# Editing a minibinder against a DUF1330 protein

The target was a DUF1330 domain-containing protein from Rhizorhabdus argentea. Its binding site spanned a helical face, the neighbouring strands and short loops, mixing hydrophobic side chains with several arginines.

Target sequence: MSIYVVSVLDKQDPETYMEYSRRARLPLAEVGGEIVVSSDAPVFLEGGEEANRLVILRFNDEEAFDRWWNSETYQNAIPFRHRSAKTFFVAKVPGFEG

Starting binder, 91 residues: SKKEVEELKKALESLSEEDKKKFVKIVEATKDDQAFDKAFNEGVKGNKKLFKALGYFFELIANGEKKELEKLFKNSKDEDLEKLAKILESR

Here is the predicted structure of the unmutated complex.
Amino acid sequence: MSIYVVSVLDKQDPETYMEYSRRARLPLAEVGGEIVVSSDAPVFLEGGEEANRLVILRFNDEEAFDRWWNSETYQNAIPFRHRSAKTFFVAKVPGFEG
Amino acid sequence: SKKEVEELKKALESLSEEDKKKFVKIVEATKDDQAFDKAFNEGVKGNKKLFKALGYFFELIANGEKKELEKLFKNSKDEDLEKLAKILESR
């Protein structure tokens, strides 16, 4: 069963946020994760007016997600996101067929 | 560390000319999250050697080894990699 991660954020410090991105993407690639959507200009048709970034990731299964989320490298990246952006949510979402 | 710089040098020497261009494209894109994600996603998929080179590079940047990286790229005798030295100097 595929796992999707949907992140909606307001980037406040783009330089520090890029530090998060650099640190987060290698462990993502290591587990075979895919960047489905990465946008700095999402158009919210309802709600979301304060957000300026939306990311959708895809993992082949929950085990791949768990390896990424719990990796030391990704966990060490999270503080850079917290310092640089208001995180409205990071949601783990199962796909229909997996 | 000087060992990590040497590992990056070896990793870069193992890249094809096409993969060196991808490495440069990804590093050039690091000023813009959307561009970086696009270049990374397109370039790294199934590419073990490129993944390894990027890993060493990002680790060295995170450890504050920017000057050693500039020196490595200047001395590479590869036109694409030499461009990275100037990019790092400007950032």

The binder's third helix supplied most of the initial interface. Its Asp33 formed a salt bridge with target Lys11, its Asp37 bridged target Arg25 and Arg53, and its Phe36 and Phe40 lay against the helical face. Phe51 and Phe58, on the binder's fourth helix, flanked target Leu26.

Every structure here, and the effect of every edit, was computed rather than measured. Each step was compared with the baseline, the best design up to that point.

## Step 1: D33E, F40L, F58L

Together, D33E, F40L and F58L sharply reduced predicted binding. Binder Glu33 added a salt bridge to target Arg53, but the leucines covered less than the rings they replaced: Leu40 lost target Leu26 and Ala29, and Leu58 lost target Arg22. The thinner packing may have outweighed the new charge pair.

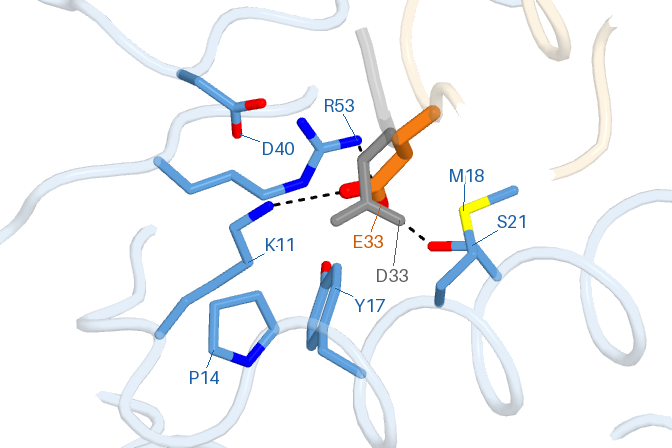
D33E near target Lys11, Ser21 and Arg53, with the old side chain in gray, the new one in orange and target residues in blue. The close-ups each come from a single predicted structure, whose polar contacts are dashed; some don't hold up in repeat predictions, and the text doesn't count them.

## Step 2: D37T, F51N, A62S

Predicted affinity decreased steeply with D37T, F51N and A62S, and the binder could not be placed with confidence. Its Asp37 had paired with two arginines and hydrogen-bonded to target Ser38, while its Phe51 had covered target Leu26, Ala29 and Glu30. Threonine cannot form salt bridges, a plausible cause, though the smaller, polar Asn51 may have contributed.

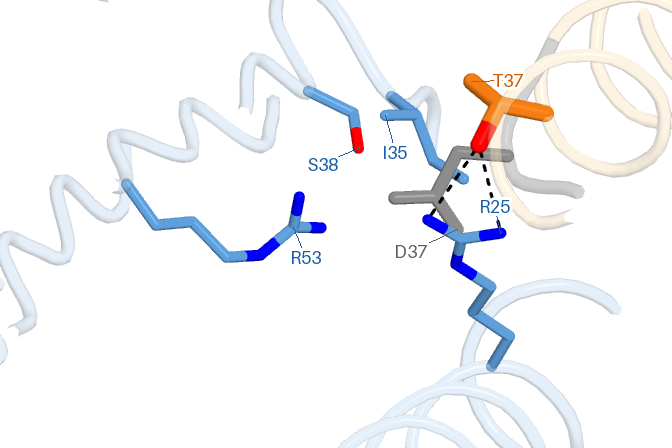
D37T with target Arg25, Ile35, Ser38 and Arg53.

## Step 3: F51K, L54M, F58L

The fourth-helix edits F51K, L54M and F58L were predicted to destabilize the complex. Binder Lys51 retained only target Ala29, Leu58 retained only target Arg22, and Met54 made no lasting contact. Binder Phe40 also let go of target Leu26. Uncovering that hydrophobic side chain from several directions at once was a possible cost.

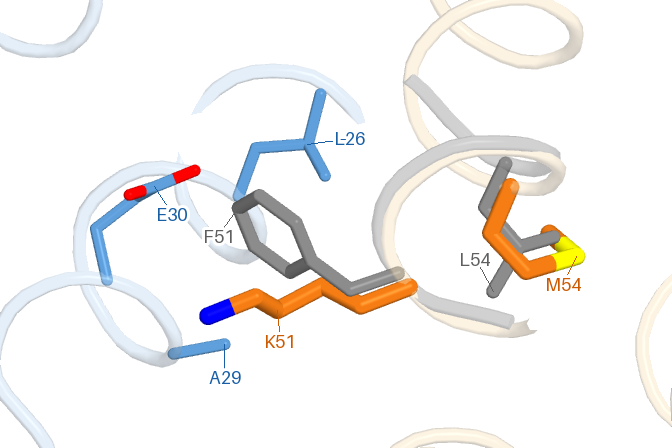
F51K and L54M beside target Leu26, Ala29 and Glu30.

## Step 4: T30D, Q34E, A35K, F51I

With T30D, Q34E, A35K and F51I, predicted binding was improved, and all four entered the baseline. In the loop before the binder's third helix, Thr30 had only grazed target Arg22; Asp30 formed a salt bridge with it. Binder Glu34 kept a hydrogen bond to the backbone of target Asp40 despite their like charges. Binder Ile51 gave up target Leu26, and Lys35 stayed out of contact. The new salt bridge was an attractive explanation, although no edit was tested alone.

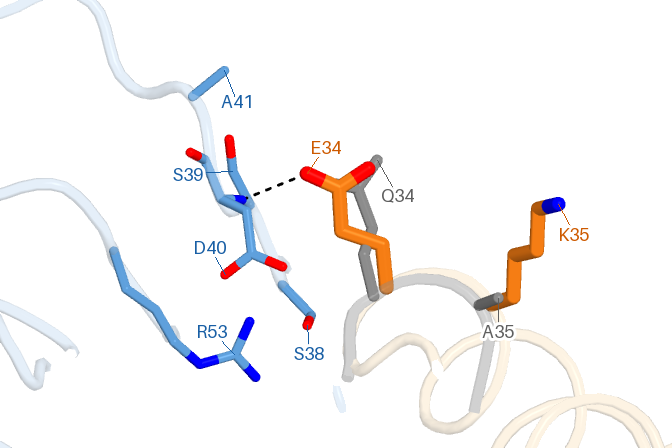
Q34E and A35K near target Ser38, Ser39 and Asp40.

## Step 5: E6K, S14K, E18K, N41Q

E6K, S14K, E18K and N41Q left predicted binding essentially unchanged and were not kept. The three lysines lay away from the interface, in the binder's first two helices. Its longer Gln41 preserved the asparagine's hydrogen bond to the backbone of target Ile35 and also reached target Glu34, with no evident benefit.

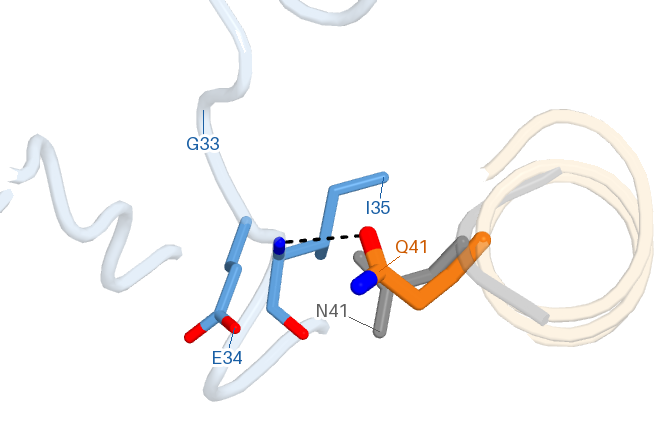
N41Q alongside target Gly33, Glu34 and Ile35.

## Step 6: D30F, E34Q, N41I, V44L

A large decrease in predicted affinity followed D30F, E34Q, N41I and V44L, with no reliable binding geometry. Binder Phe30 could not replace the salt bridge to target Arg22, nor could the Ile41 side chain hydrogen-bond to the backbone of target Ile35. Either loss might have mattered. Glutamine at binder position 34 had already been compatible with the starting complex.

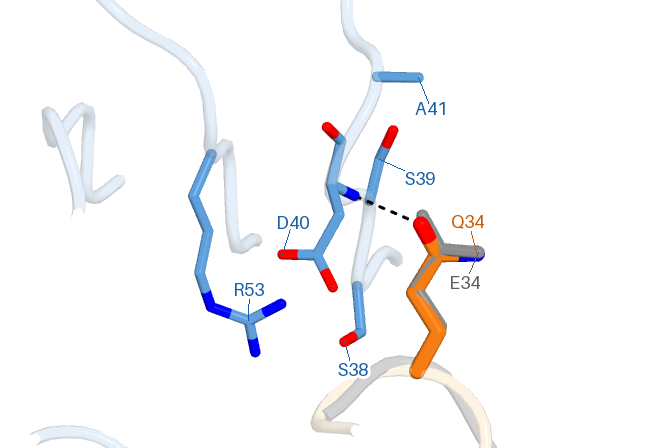
E34Q with target Ser38, Ser39 and Asp40.

## Step 7: D30V, D37K, F58V

D30V, D37K and F58V were predicted to destabilize the complex severely, and its arrangement became uncertain. The edits removed both binder aspartates that paired with target Arg22, Arg25 and Arg53. Lysine at position 37 would also put a positive charge between the latter two, probably turning attraction into repulsion.

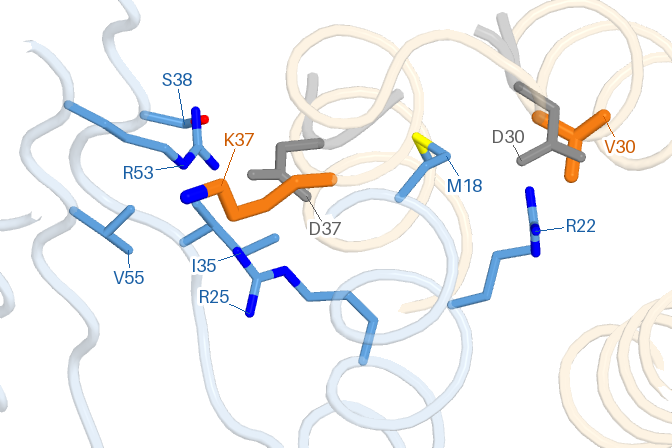
D37K and D30V, laid onto the earlier design's pose, with target Arg22, Arg25 and Arg53.

## Step 8: E34M, V44N, I51Y, F58E

Predicted binding was greatly reduced by E34M, V44N, I51Y and F58E. Binder Met34 lost the backbone hydrogen bond to target Asp40, Asn44 lost target Ala29, and Tyr51 lost target Glu30. Binder Glu58 gained a salt bridge to target Arg22, but binder Asp30 and Phe36 stopped packing against that arginine. An extra charge pair apparently could not offset these scattered losses.

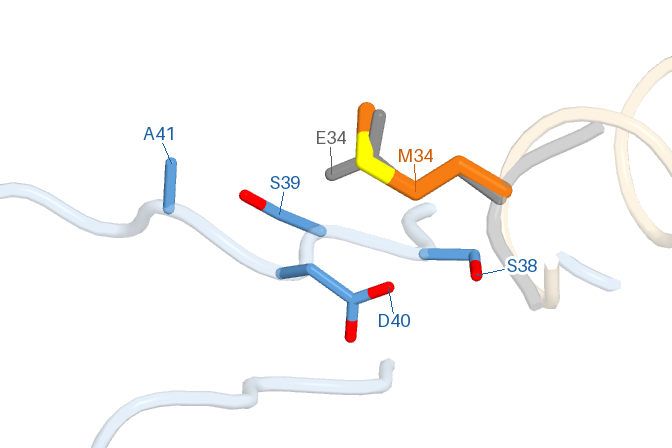
E34M next to target Ser39 and Asp40.

## Step 9: F58W, I61W, A62S

After F58W, I61W and A62S, predicted affinity was about the same, so the baseline stood. Binder Trp58 lay against target Arg22 and Leu26 as phenylalanine had. Binder Trp61 found no stable partner, and Ser62 only skimmed target Arg23. The added bulk was accommodated without extending the interface.

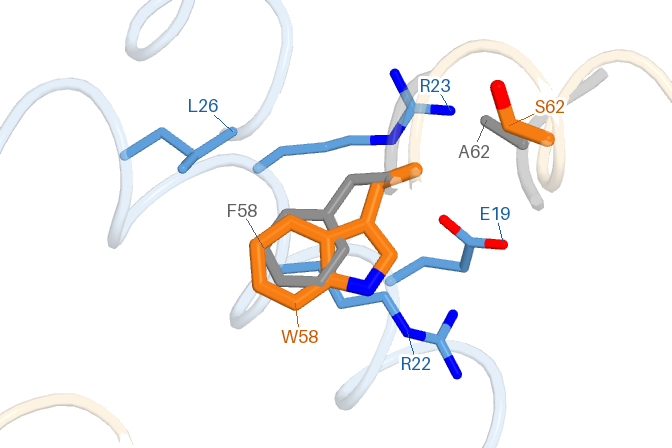
F58W and A62S near target Arg22, Arg23 and Leu26.

## Step 10: E34K, D37N, N41R, S90K

The combination of E34K, D37N, N41R and S90K cut predicted affinity drastically, leaving no trustworthy model of the complex. Asparagine at binder position 37 resembles aspartate in shape but lacks the charge that paired with target Arg25 and Arg53. That suggested the charge mattered, although the positive residues added nearby on the same helix confounded the comparison.

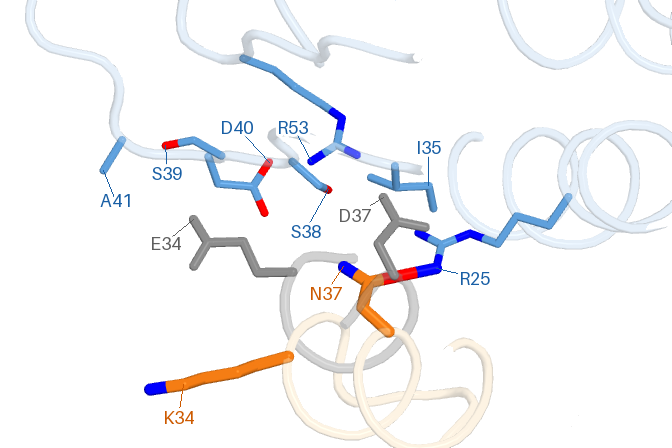
D37N and E34K with target Arg25, Ser38, Asp40 and Arg53.

## Step 11: K9I, E34K, F40I, N41Q

Predicted binding was effectively unchanged by K9I, E34K, F40I and N41Q, and none was adopted. Binder Lys34 gave up the hydrogen bond to target Asp40, so that bond appeared dispensable. Binder Ile40 kept target Arg25 and traded target Leu26 and Ala29 for Ile35, while Gln41 again reached target Glu34. This new packing may have compensated, since Leu40 in step 1 had lost the same partners and gained none.

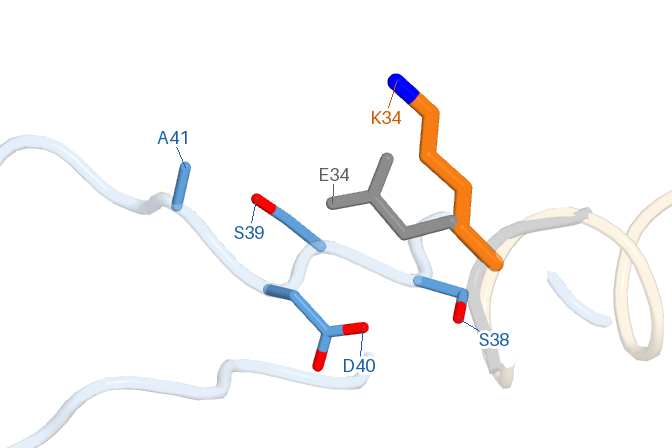
E34K beside target Ser38, Ser39 and Asp40.

## Step 12: D33Y, N41Q, K71E

Predicted affinity increased with D33Y, N41Q and K71E, which were all carried forward. At the start of the binder's third helix, Asp33 had paired with target Lys11 but sat near the like-charged target Asp40. Tyrosine gave up the salt bridge, packed against target Lys11, Tyr17, Met18 and Asp40, and hydrogen-bonded to the backbone of target Pro14. Binder Lys31 also gained a salt bridge to target Glu15.

Because N41Q had appeared in two neutral steps and binder Glu71 lay outside the interface, the tyrosine was the likeliest contributor, though it was not isolated.

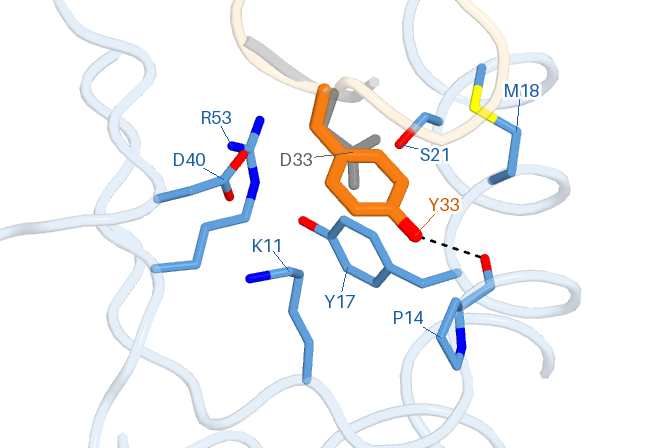
D33Y among target Lys11, Pro14, Tyr17, Met18 and Asp40.

## Step 13: K31N, I61D, A62N

K31N, I61D and A62N reduced predicted binding. In the binder's loop, Lys31 had stretched across target Pro14, Glu15 and Met18; the shorter, neutral asparagine only brushed them. Binder Asp61 and Asn62 made new polar contacts with target Arg22, but binder Asp30 lost its salt bridge there. The fourth helix seemed to gain its hold at the loop's expense.

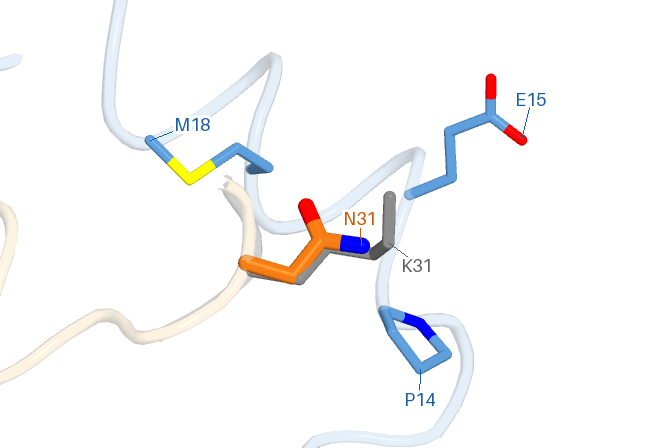
K31N facing target Pro14, Glu15 and Met18.

## Step 14: D30Q, F36Y, F40W

Introducing D30Q, F36Y and F40W was predicted to destabilize the complex strongly. Binder Trp40 kept the phenylalanine's partners and added a hydrogen bond to the backbone of target Arg25. However, binder Gln30 lost the salt bridge to target Arg22, and Tyr36 no longer packed against that residue. Releasing the arginine from both may explain the decline.

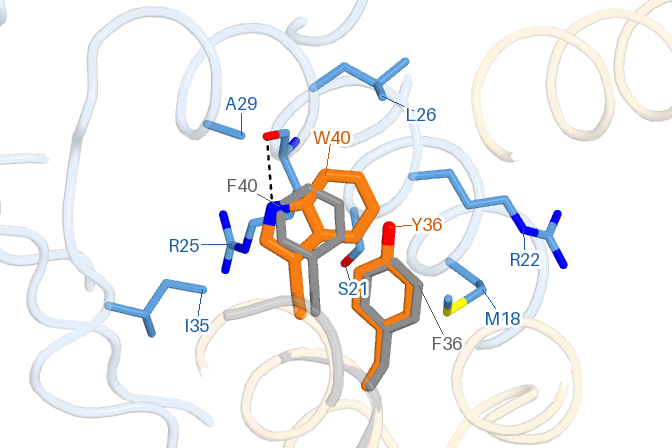
F36Y and F40W along target Met18, Arg22, Arg25 and Leu26.

## Step 15: D30Q, K31Y, L54I

With D30Q, K31Y and L54I, predicted affinity decreased markedly. Binder Gln30 offered target Arg22 a hydrogen bond in place of a salt bridge, and Tyr31 held none of the lysine's contacts. Binder Phe36 also lost target Ser21 and Arg22. Closer packing of binder Ile54 on target Leu26 apparently did not make up for the weakened loop.

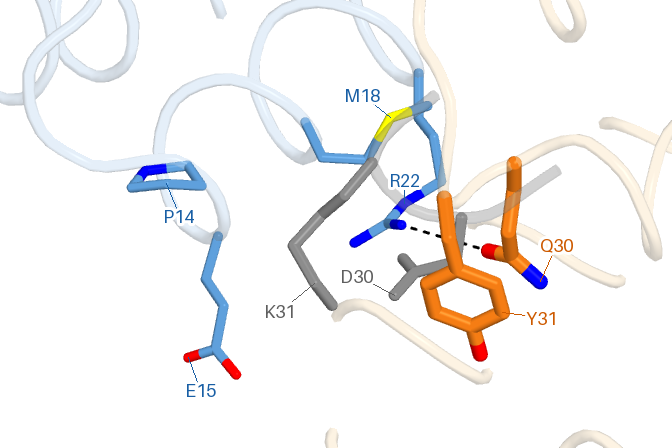
K31Y and D30Q near target Pro14, Glu15, Met18 and Arg22.

## Step 16: E34Y, F36L, F40Y, Q41E

E34Y, F36L, F40Y and Q41E, all on the third helix, heavily reduced predicted binding, and no dependable placement emerged. Binder Phe36 had spanned target Met18, Ser21, Arg22 and Arg25, a surface leucine might cover poorly. Binder Glu41 would also bring a negative charge near target Glu34. The causes could not be separated.

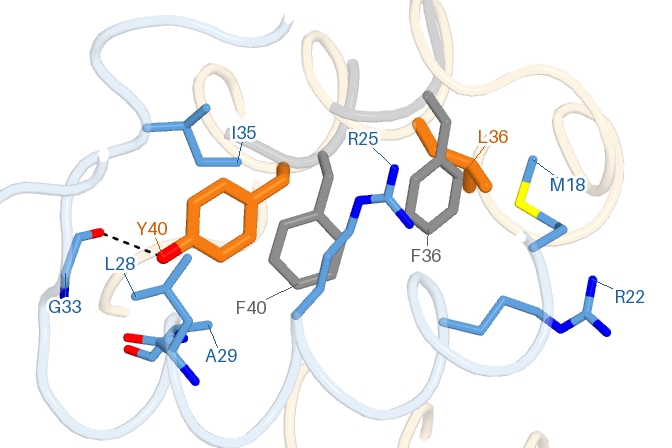
F40Y and F36L with target Met18, Arg22, Arg25 and Ala29.

## Step 17: V44T, F58N, I61W

V44T, F58N and I61W were predicted to stabilize the complex and joined the baseline. Binder Asn58 gave up target Leu26 but hydrogen-bonded to the backbone of target Arg22. Binder Trp61 packed against that arginine, as flat aromatic rings often do, while Thr44, like valine, only grazed target Ala29. Trp61 had made no steady contact alongside Trp58 in step 9, so the smaller asparagine may have given it room.

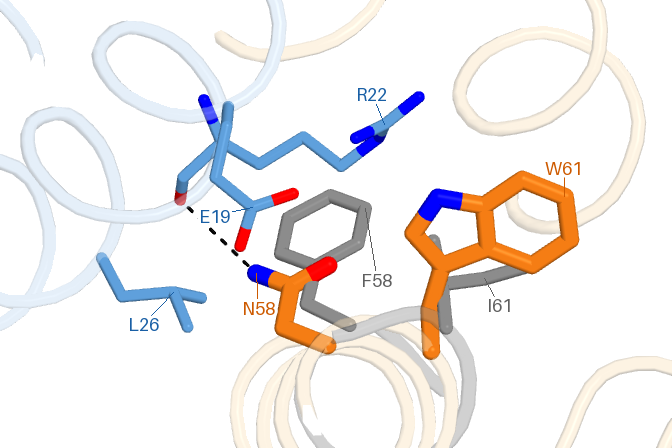
F58N and I61W around target Glu19, Arg22 and Leu26.

## Step 18: S14K, D30T, Y33D

Predicted affinity decreased with S14K, D30T and Y33D. The latter two restored the binder's starting residues. Its Thr30 lost the salt bridge to target Arg22. Its Asp33 regained the one to target Lys11, but lost target Pro14 and Met18 and again faced the negative target Asp40. With binder Lys14 out of contact, this supported the joint value of Asp30 and Tyr33.

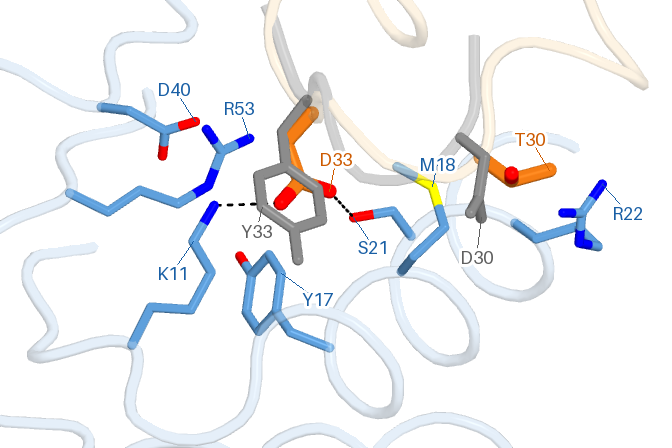
Y33D and D30T with target Lys11, Tyr17, Arg22 and Asp40.

## The resulting design

The best design came from step 17 and combined T30D, D33Y, Q34E, A35K, N41Q, V44T, F51I, F58N, I61W and K71E. Its predicted binding was greatly improved over the start, and its interface was modelled with confidence.

Final binder: SKKEVEELKKALESLSEEDKKKFVKIVEADKDYEKFDKAFQEGTKGNKKLIKALGYFNELWANGEKKELEELFKNSKDEDLEKLAKILESR

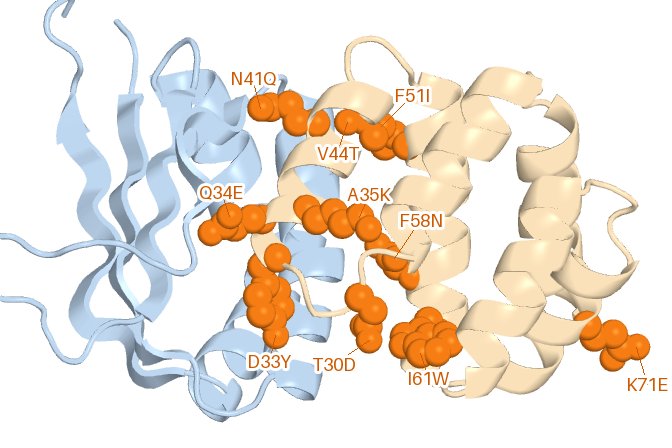
The whole final complex, with the target in pale blue, the binder in pale orange and side chains that differ from the start as orange spheres.

## What the target wanted from a binder

The predictions favored negative charge facing the target's arginines: binder Asp37 between Arg25 and Arg53, and binder Asp30 beside Arg22. Every variant that replaced either aspartate fared worse, though always alongside other edits. They also favored a long, positive Lys31 on the binder, reaching target Glu15.

The preferred packing came from binder Tyr33 near target Tyr17 and Met18, and from binder Phe36 and Phe40 along the helical face, although isoleucine was tolerated at position 40 in one combination. A small polar Asn58 paired with an aromatic Trp61 suited target Arg22. Binder position 41 accepted either amide for its hydrogen bond to the backbone of target Ile35, position 51 accepted the hydrophobic isoleucine, and position 34 was comparatively flexible.

The predictions argued against neutral or positive residues at binder positions 30 and 37, against replacing Phe36, and against stripping several contacts from target Leu26 at once. They also disfavored adding a salt bridge or hydrogen bond at the cost of established contacts with target Arg22.